# Mutating an antibody Fv against an HTH ArsR-type protein

An antibody binding this site on an HTH ArsR-type domain-containing protein faces two kinds of chemistry. Helices present nonpolar side chains among charged ones, while neighboring strands offer polar side chains and exposed backbone. Covering the first kind of surface must not leave the hydrogen-bonding groups of the second without partners.

Target sequence: MEGNSCIRLYADQAQIMACKSKLKAAEKAFASLSAVLSLAGNEVRLKILYLLEEEKELCPCDLSDILGMTIPAISQHLKKLKDGGIVQTQKDGQTVFYSLVKELLPIVKPFFTHINSETFKTEVT

Starting Fv: VH: EVQLVESGGGLVQPGGSLRLSCAASGFTINSYIMHWVRQAPGKGLEWVAATVPRYLFSTYADSVKGRFTISADTSKNTAYLQMNSLRAEDTAVYYCARGGGDTPWVFAYWGQGTLVTVSS VL: DIQMTQSPSSLSASVGDRVTITCRASQSISRYLAWYQQKPGKAPKLLIYSASNLQSGVPSRFSGSRSGTDFTLTISSLQPEDFATYYCQQGYEGYTFGQGTKVEIK

Predicted starting complex, target first:
């Protein structure tokens, strides 16, 4: 077994230990942010979140029509977002509407701002 | 089965600090939004803060921003409210509340409350 | 900021009376409204969520309805145990309570 596959001129042990300490201190924050990004980082789920921010609430039928996907496929993504606590539900009769959990909006909204800025370029007044 | 027990209230001087605890049982706080709601003596209800323990996100009423910090320790199944720079108008009973599963904006379960009195 | 204007601020009624309490939102809040009951010295208790859904364990004499930005809590036949203060709360944008309605039983 080779003992060293990395090449460098020297190891700064103080730098390495300081970085390890920083990562340990922030361990929960990395895990939490990673979990949100994993849910939002799927293209379909990112589109769902974008549409829910724009339209405030939508049902699975609306999302199916907009995204050109079957209701079962949409429902699987909505279940992941719901189980992750990123979306919430309200019933209106037999229809279930989905909306964003407003406490989590600050983490996802910058992505939507970026998407709009790069795509539409209508920000000039 | 769901129980919320607040503690840490008491008498404190203006400018002082106090830390409230909300011990939860019958559920894991990691799966819900946790809230603090207060009620000044003889007055109505006022929302104070919310935390999403799962994702370490928190929100605050304008009246407490910069002075109060809501947090959670999922290993102890406990939420906290750190209150700094206390003022007389912060005098209230402080309730811990759990959001609903499907409707986390609804205060589905409440603790009994703990009294905070800010007085010279 | 969304303001919730609750009326009346207090009322007196007899056992068996039909009681209505209203709450008006300063803007559309969809169905994001809940009703709570609070008895003296006790924590609030959820009665109605999403404007009209009865919470589990709440007596069927309680009901909620919505017409636009106007929300109504109705007690169809007032009971002695219904003496309390009632609050509405919106959760559409932030969290705002009405000022409360005290119900007294003669």

Residues are numbered sequentially along each chain, not by an antibody convention. Each candidate carried one mutation and was compared with the reference, the best design up to that point. All structures and binding effects were computed, and only experiments could confirm them.

## Light-chain R31Y

R31, in CDR-L1, lay against target D92. Replacing it with tyrosine was predicted to be damaging, so the starting design remained the reference. The tyrosine touched Q90 and hydrogen-bonded to D92, but these contacts may not have repaid the loss of positive charge beside an aspartate.

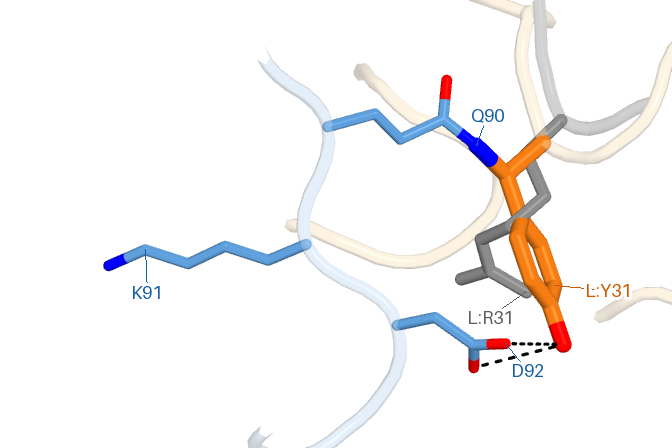
Light-chain R31Y near target Q90, K91 and D92, with the old side chain gray, the new one orange and target residues blue. Each close-up shows one of several predicted models, with close polar atoms joined by dashes; a bond that most other predictions lack is treated as absent in the text.

## Heavy-chain R54S

In CDR-H2, R54 rested on target G84 and hydrogen-bonded to the D83 backbone, while its own backbone bonded to S32. The predicted effect of serine was negative. Only a marginal contact with S32 survived, suggesting that serine was too short to reach the backbone around D83.

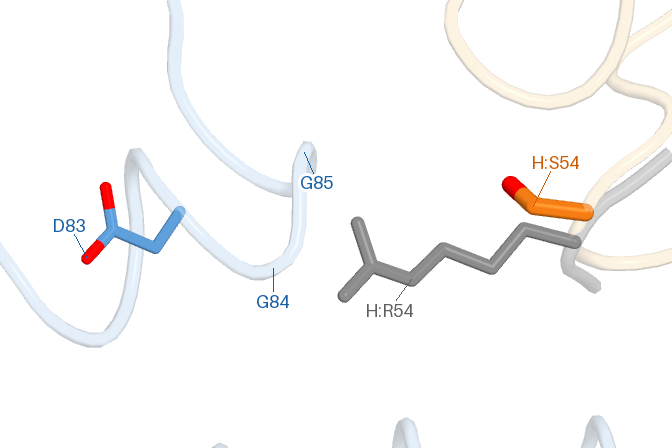
Heavy-chain R54S with target D83, G84 and G85.

## Heavy-chain Y55F

Y55, also in CDR-H2, nestled among target S32, A35, V36, G84, I86 and L104 and hydrogen-bonded to the G84 backbone. Removing its hydroxyl was predicted to be deleterious. Phenylalanine lost that bond and the S32 and I86 contacts, and heavy-chain G101 lost its bond to target K82. The hydroxyl probably anchored the ring.

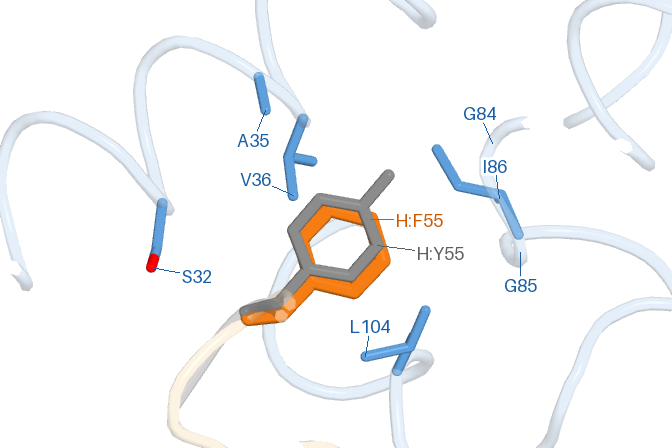
Heavy-chain Y55F among target S32, A35, V36, G84, I86 and L104.

## Heavy-chain Y55L

Leucine replaced the same tyrosine, removing the ring as well as the hydroxyl that bonded to target G84. This was predicted to be severely damaging. Leucine reached only V36 and L104, and heavy-chain G101 and D102 each lost an interaction with target K82. Together, the two substitutions suggested that both aromatic bulk and the polar tip mattered.

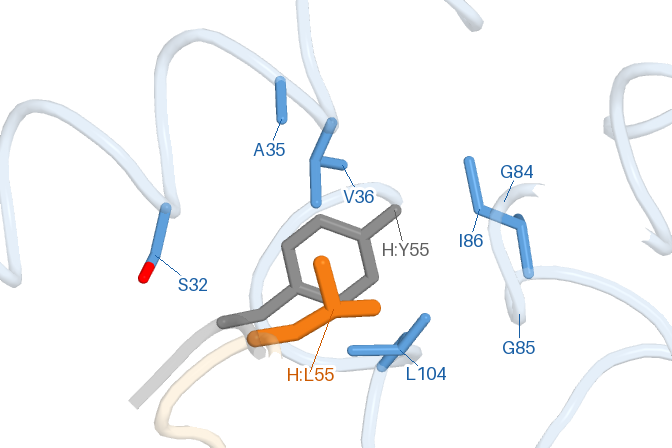
Heavy-chain Y55L among target S32, A35, V36, G84, I86 and L104.

## Heavy-chain G101R

G101, in CDR-H3, bonded to target K82 through its backbone. Arginine was predicted to be neutral and was not adopted. It only grazed K82, and heavy-chain Y55 lost contact with target A35. The long side chain apparently found room but no useful partner.

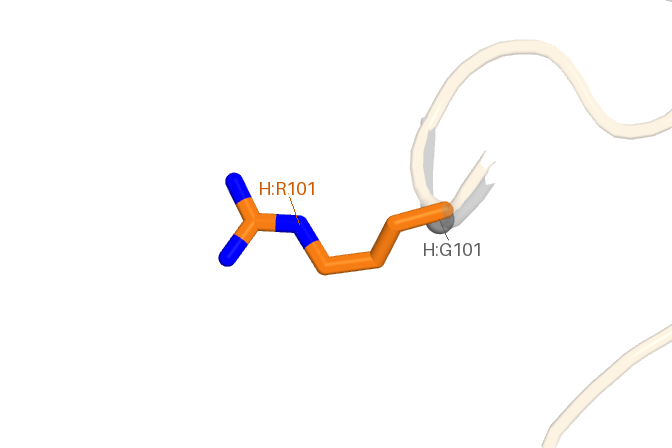
Heavy-chain G101R, with no target residue close enough to be drawn.

## Light-chain Y32M

Y32 of CDR-L1 lay against target Q90 and hydrogen-bonded to S99. Methionine was predicted to be tolerated, with no gain to displace the reference. It kept the Q90 contact without the S99 bond, implying that this hydroxyl contributed little overall.

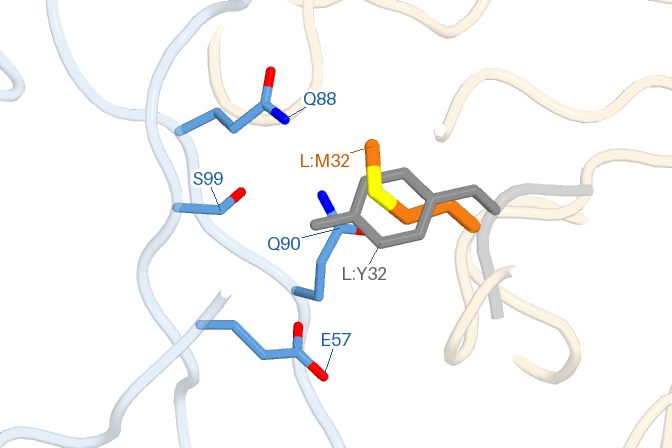
Light-chain Y32M with target E57, Q88, Q90 and S99.

## Light-chain Y32F

Phenylalanine kept the ring that met target Q90 but removed the hydroxyl bonded to S99. The predicted effect was positive, and this candidate became the reference. F32 touched E57 and Q90. Heavy-chain I33 also gained contact with target E103, while heavy-chain G101 lost its K82 bond. Since methionine had only broken even, the likely benefit was ring packing without the cost of desolvating a hydroxyl.

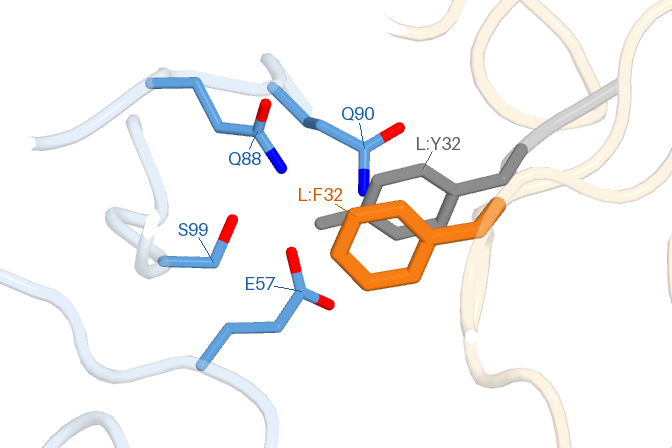
Light-chain Y32F with target E57, Q88, Q90 and S99.

## Heavy-chain G99S

G99, in CDR-H3, had no persistent contact with the target. Serine was predicted to be deleterious and was discarded. It made no lasting contact either, so the contacts did not explain the result, although the loop may have needed glycine's flexibility or small size.

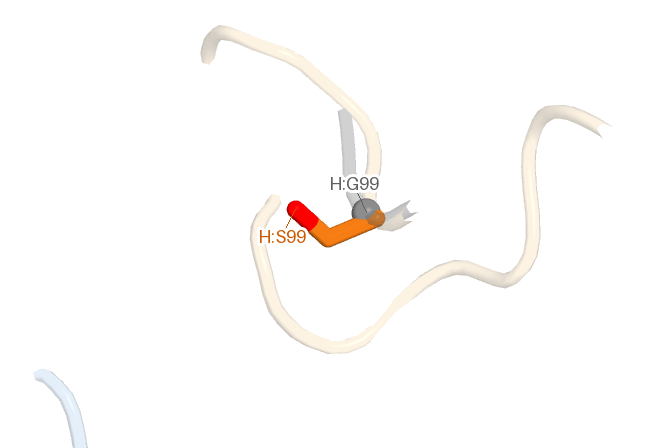
Heavy-chain G99S, with no target residue near enough to be shown.

## Heavy-chain D102K

D102 of CDR-H3 formed a salt bridge with target K82 and a backbone-to-backbone hydrogen bond with T89. Reversing its charge had a negative predicted effect. The T89 bond persisted and heavy-chain R54 gained a bond to the target G84 backbone, but the salt bridge disappeared. Placing two lysines together probably added repulsion.

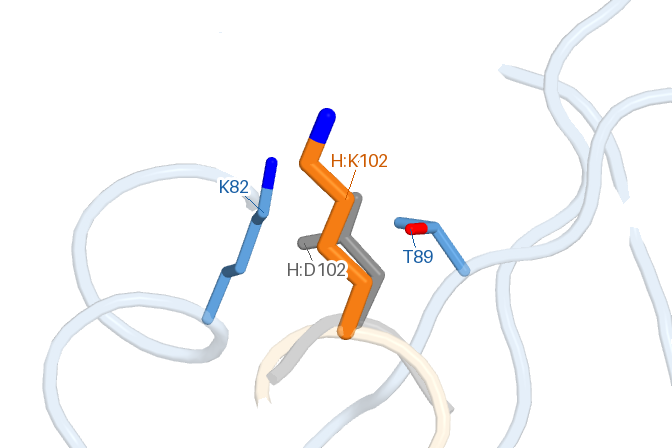
Heavy-chain D102K with target K82 and T89.

## Light-chain N53K

In CDR-L2, N53 hydrogen-bonded to the backbone of target K91. Lysine was predicted to be neutral, leaving the reference unchanged. It lay against K91 instead of bonding to it, perhaps exchanging one modest interaction for another.

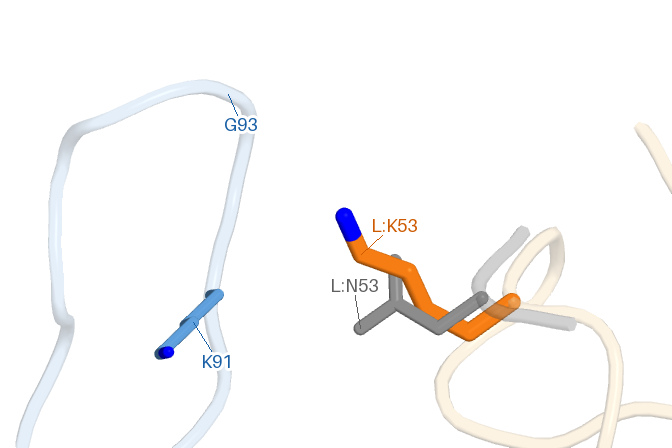
Light-chain N53K beside target K91 and G93.

## Heavy-chain F57V

In the reference, F57 of CDR-H2 touched target I107. The smaller valine was predicted to be advantageous and joined light-chain Y32F in a new reference. V57 met both L104 and I107, while heavy-chain Y55 and L56 gained contacts with target I86 and S32, respectively. A compact, branched side chain may have let the whole loop settle against the helices.

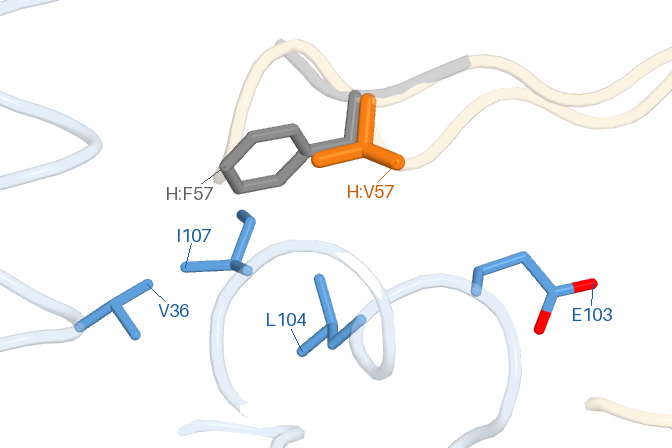
Heavy-chain F57V with target V36, E103, L104 and I107.

## Heavy-chain V57I

Isoleucine added one carbon to the valine resting on target L104 and I107. The mutation was predicted to be tolerated but no better, so valine stayed. I57 also reached E103, and heavy-chain P104 picked up target V101. Either branched residue seemed to fit, and the extra contacts brought no evident advantage.

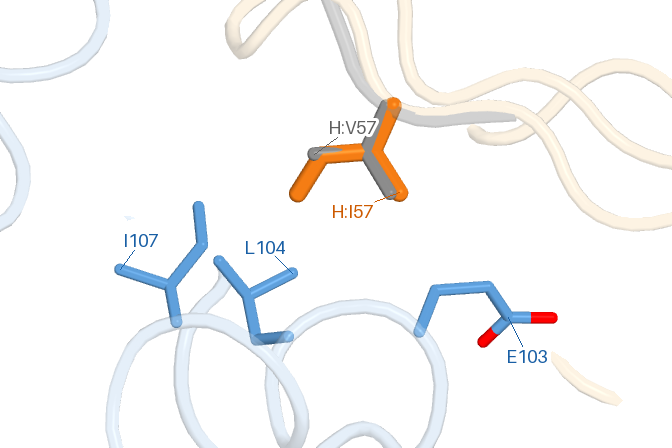
Heavy-chain V57I with target E103, L104 and I107.

## Light-chain R31L

By this stage, R31 formed salt bridges with target E57 and D92 and lay against D92 and F97. Leucine was predicted to be neutral and was not retained. It touched D92 and bonded to Q90 through its backbone. Elsewhere, gains included a bond from heavy-chain W105 to target Q90, and losses included the bond from light-chain N53 to target K91. Such rearrangements may have offset the missing salt bridges, so charge was not the only workable solution here.

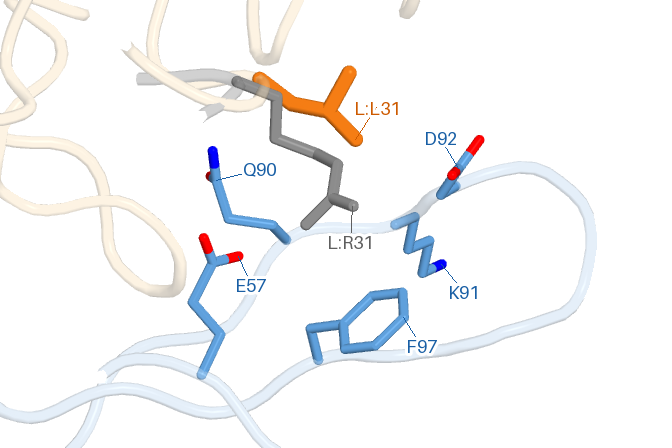
Light-chain R31L with target E57, Q90, K91, D92 and F97.

## Heavy-chain P104K

P104 of CDR-H3 rested on target Q88. Lysine was predicted to be beneficial, and this candidate became the reference. K104 touched Q88 and V101 and bonded to Q88 through its backbone, while heavy-chain T103 gained bonds to the target T89 backbone. Heavy-chain Y55 and D102 each lost a packing contact. Proline lacks an amide hydrogen and restricts the backbone, so removing it may have helped the loop pair with the target strand. No other replacement was tested to separate this from the contribution of lysine's side chain.

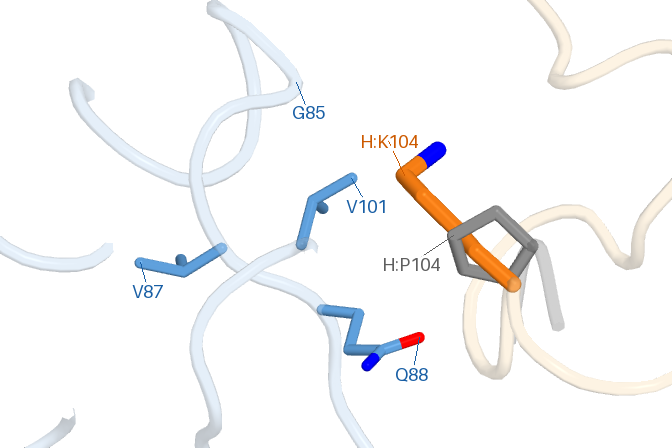
Heavy-chain P104K with target G85, V87, Q88 and V101.

## Light-chain R31G

Glycine removed the side chain of R31, which bridged to target E57 and D92 and touched Q90 and F97. The predicted effect was negative, and arginine stayed. G31 scarcely reached E57, heavy-chain W105 lost its hold on target Q90, and heavy-chain T103 lost its backbone pairing with target T89. Unlike leucine, glycine presumably offered no packing to replace what was lost.

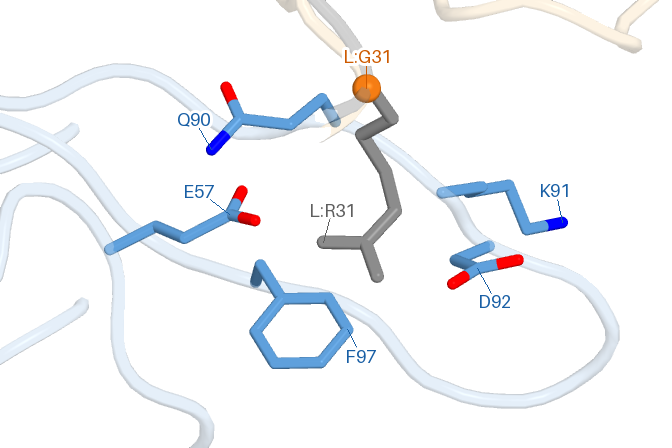
Light-chain R31G with target E57, Q90, K91, D92 and F97.

## Light-chain G91D

G91, in CDR-L3, hydrogen-bonded through its backbone to target K102. Aspartate was predicted to be strongly deleterious and was rejected. The backbone bond remained, but no salt bridge formed. Despite new packing elsewhere, heavy-chain D102 and T103 both lost their backbone pairing with target T89. The added side chain may have crowded CDR-H3 out of position.

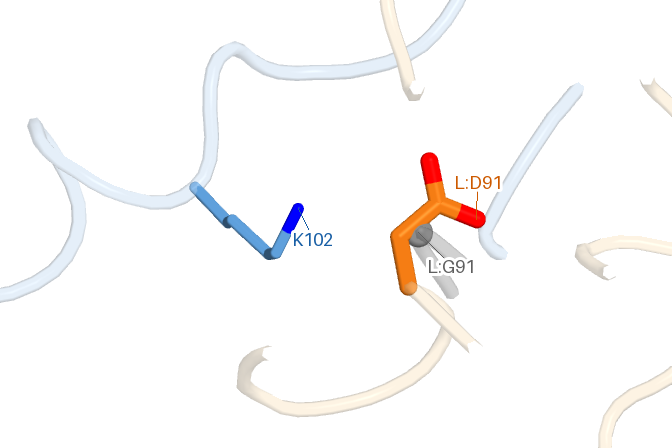
Light-chain G91D beside target K102.

## What the predictions favor at this site

The best design combined light-chain Y32F with heavy-chain F57V and P104K. It was predicted to bind far better than the starting Fv, with a confidently modelled interface.

Final Fv: VH: EVQLVESGGGLVQPGGSLRLSCAASGFTINSYIMHWVRQAPGKGLEWVAATVPRYLVSTYADSVKGRFTISADTSKNTAYLQMNSLRAEDTAVYYCARGGGDTKWVFAYWGQGTLVTVSS VL: DIQMTQSPSSLSASVGDRVTITCRASQSISRFLAWYQQKPGKAPKLLIYSASNLQSGVPSRFSGSRSGTDFTLTISSLQPEDFATYYCQQGYEGYTFGQGTKVEIK

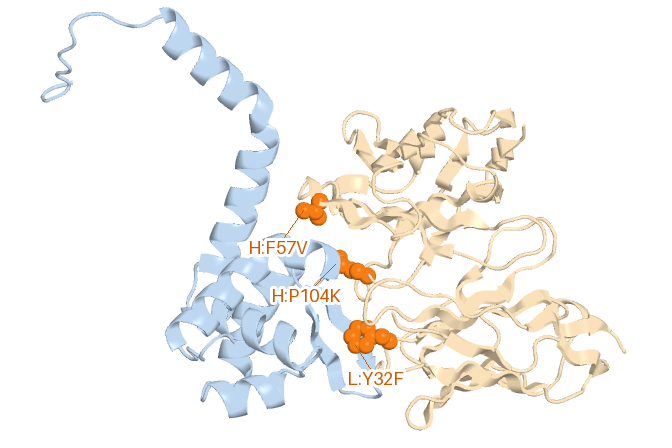
The final complex, with the target pale blue, the binder pale orange and side chains that differ from the start as orange spheres.

On the helical side, the predictions favored heavy-chain Y55, with its ring against target V36, I86 and L104 and its hydroxyl on the G84 backbone. Heavy-chain R54 supplied reach to the D83 and G84 backbone, and heavy-chain position 57 preferred valine or isoleucine against L104 and I107.

Toward the strands, they favored CDR-H3 backbone bonds to target Q88 and T89, with lysine over proline at heavy-chain 104 and aspartate at heavy-chain 102 facing K82. Light-chain 32 did best as phenylalanine against Q90. Light-chain 31 suited arginine beside E57 and D92, with leucine tolerated but tyrosine and glycine disfavored.

The predictions argued against trimming heavy-chain R54 or Y55, placing a positive charge at heavy-chain 102, and adding side chains at heavy-chain G99 or light-chain G91, though only one replacement was tried at each glycine.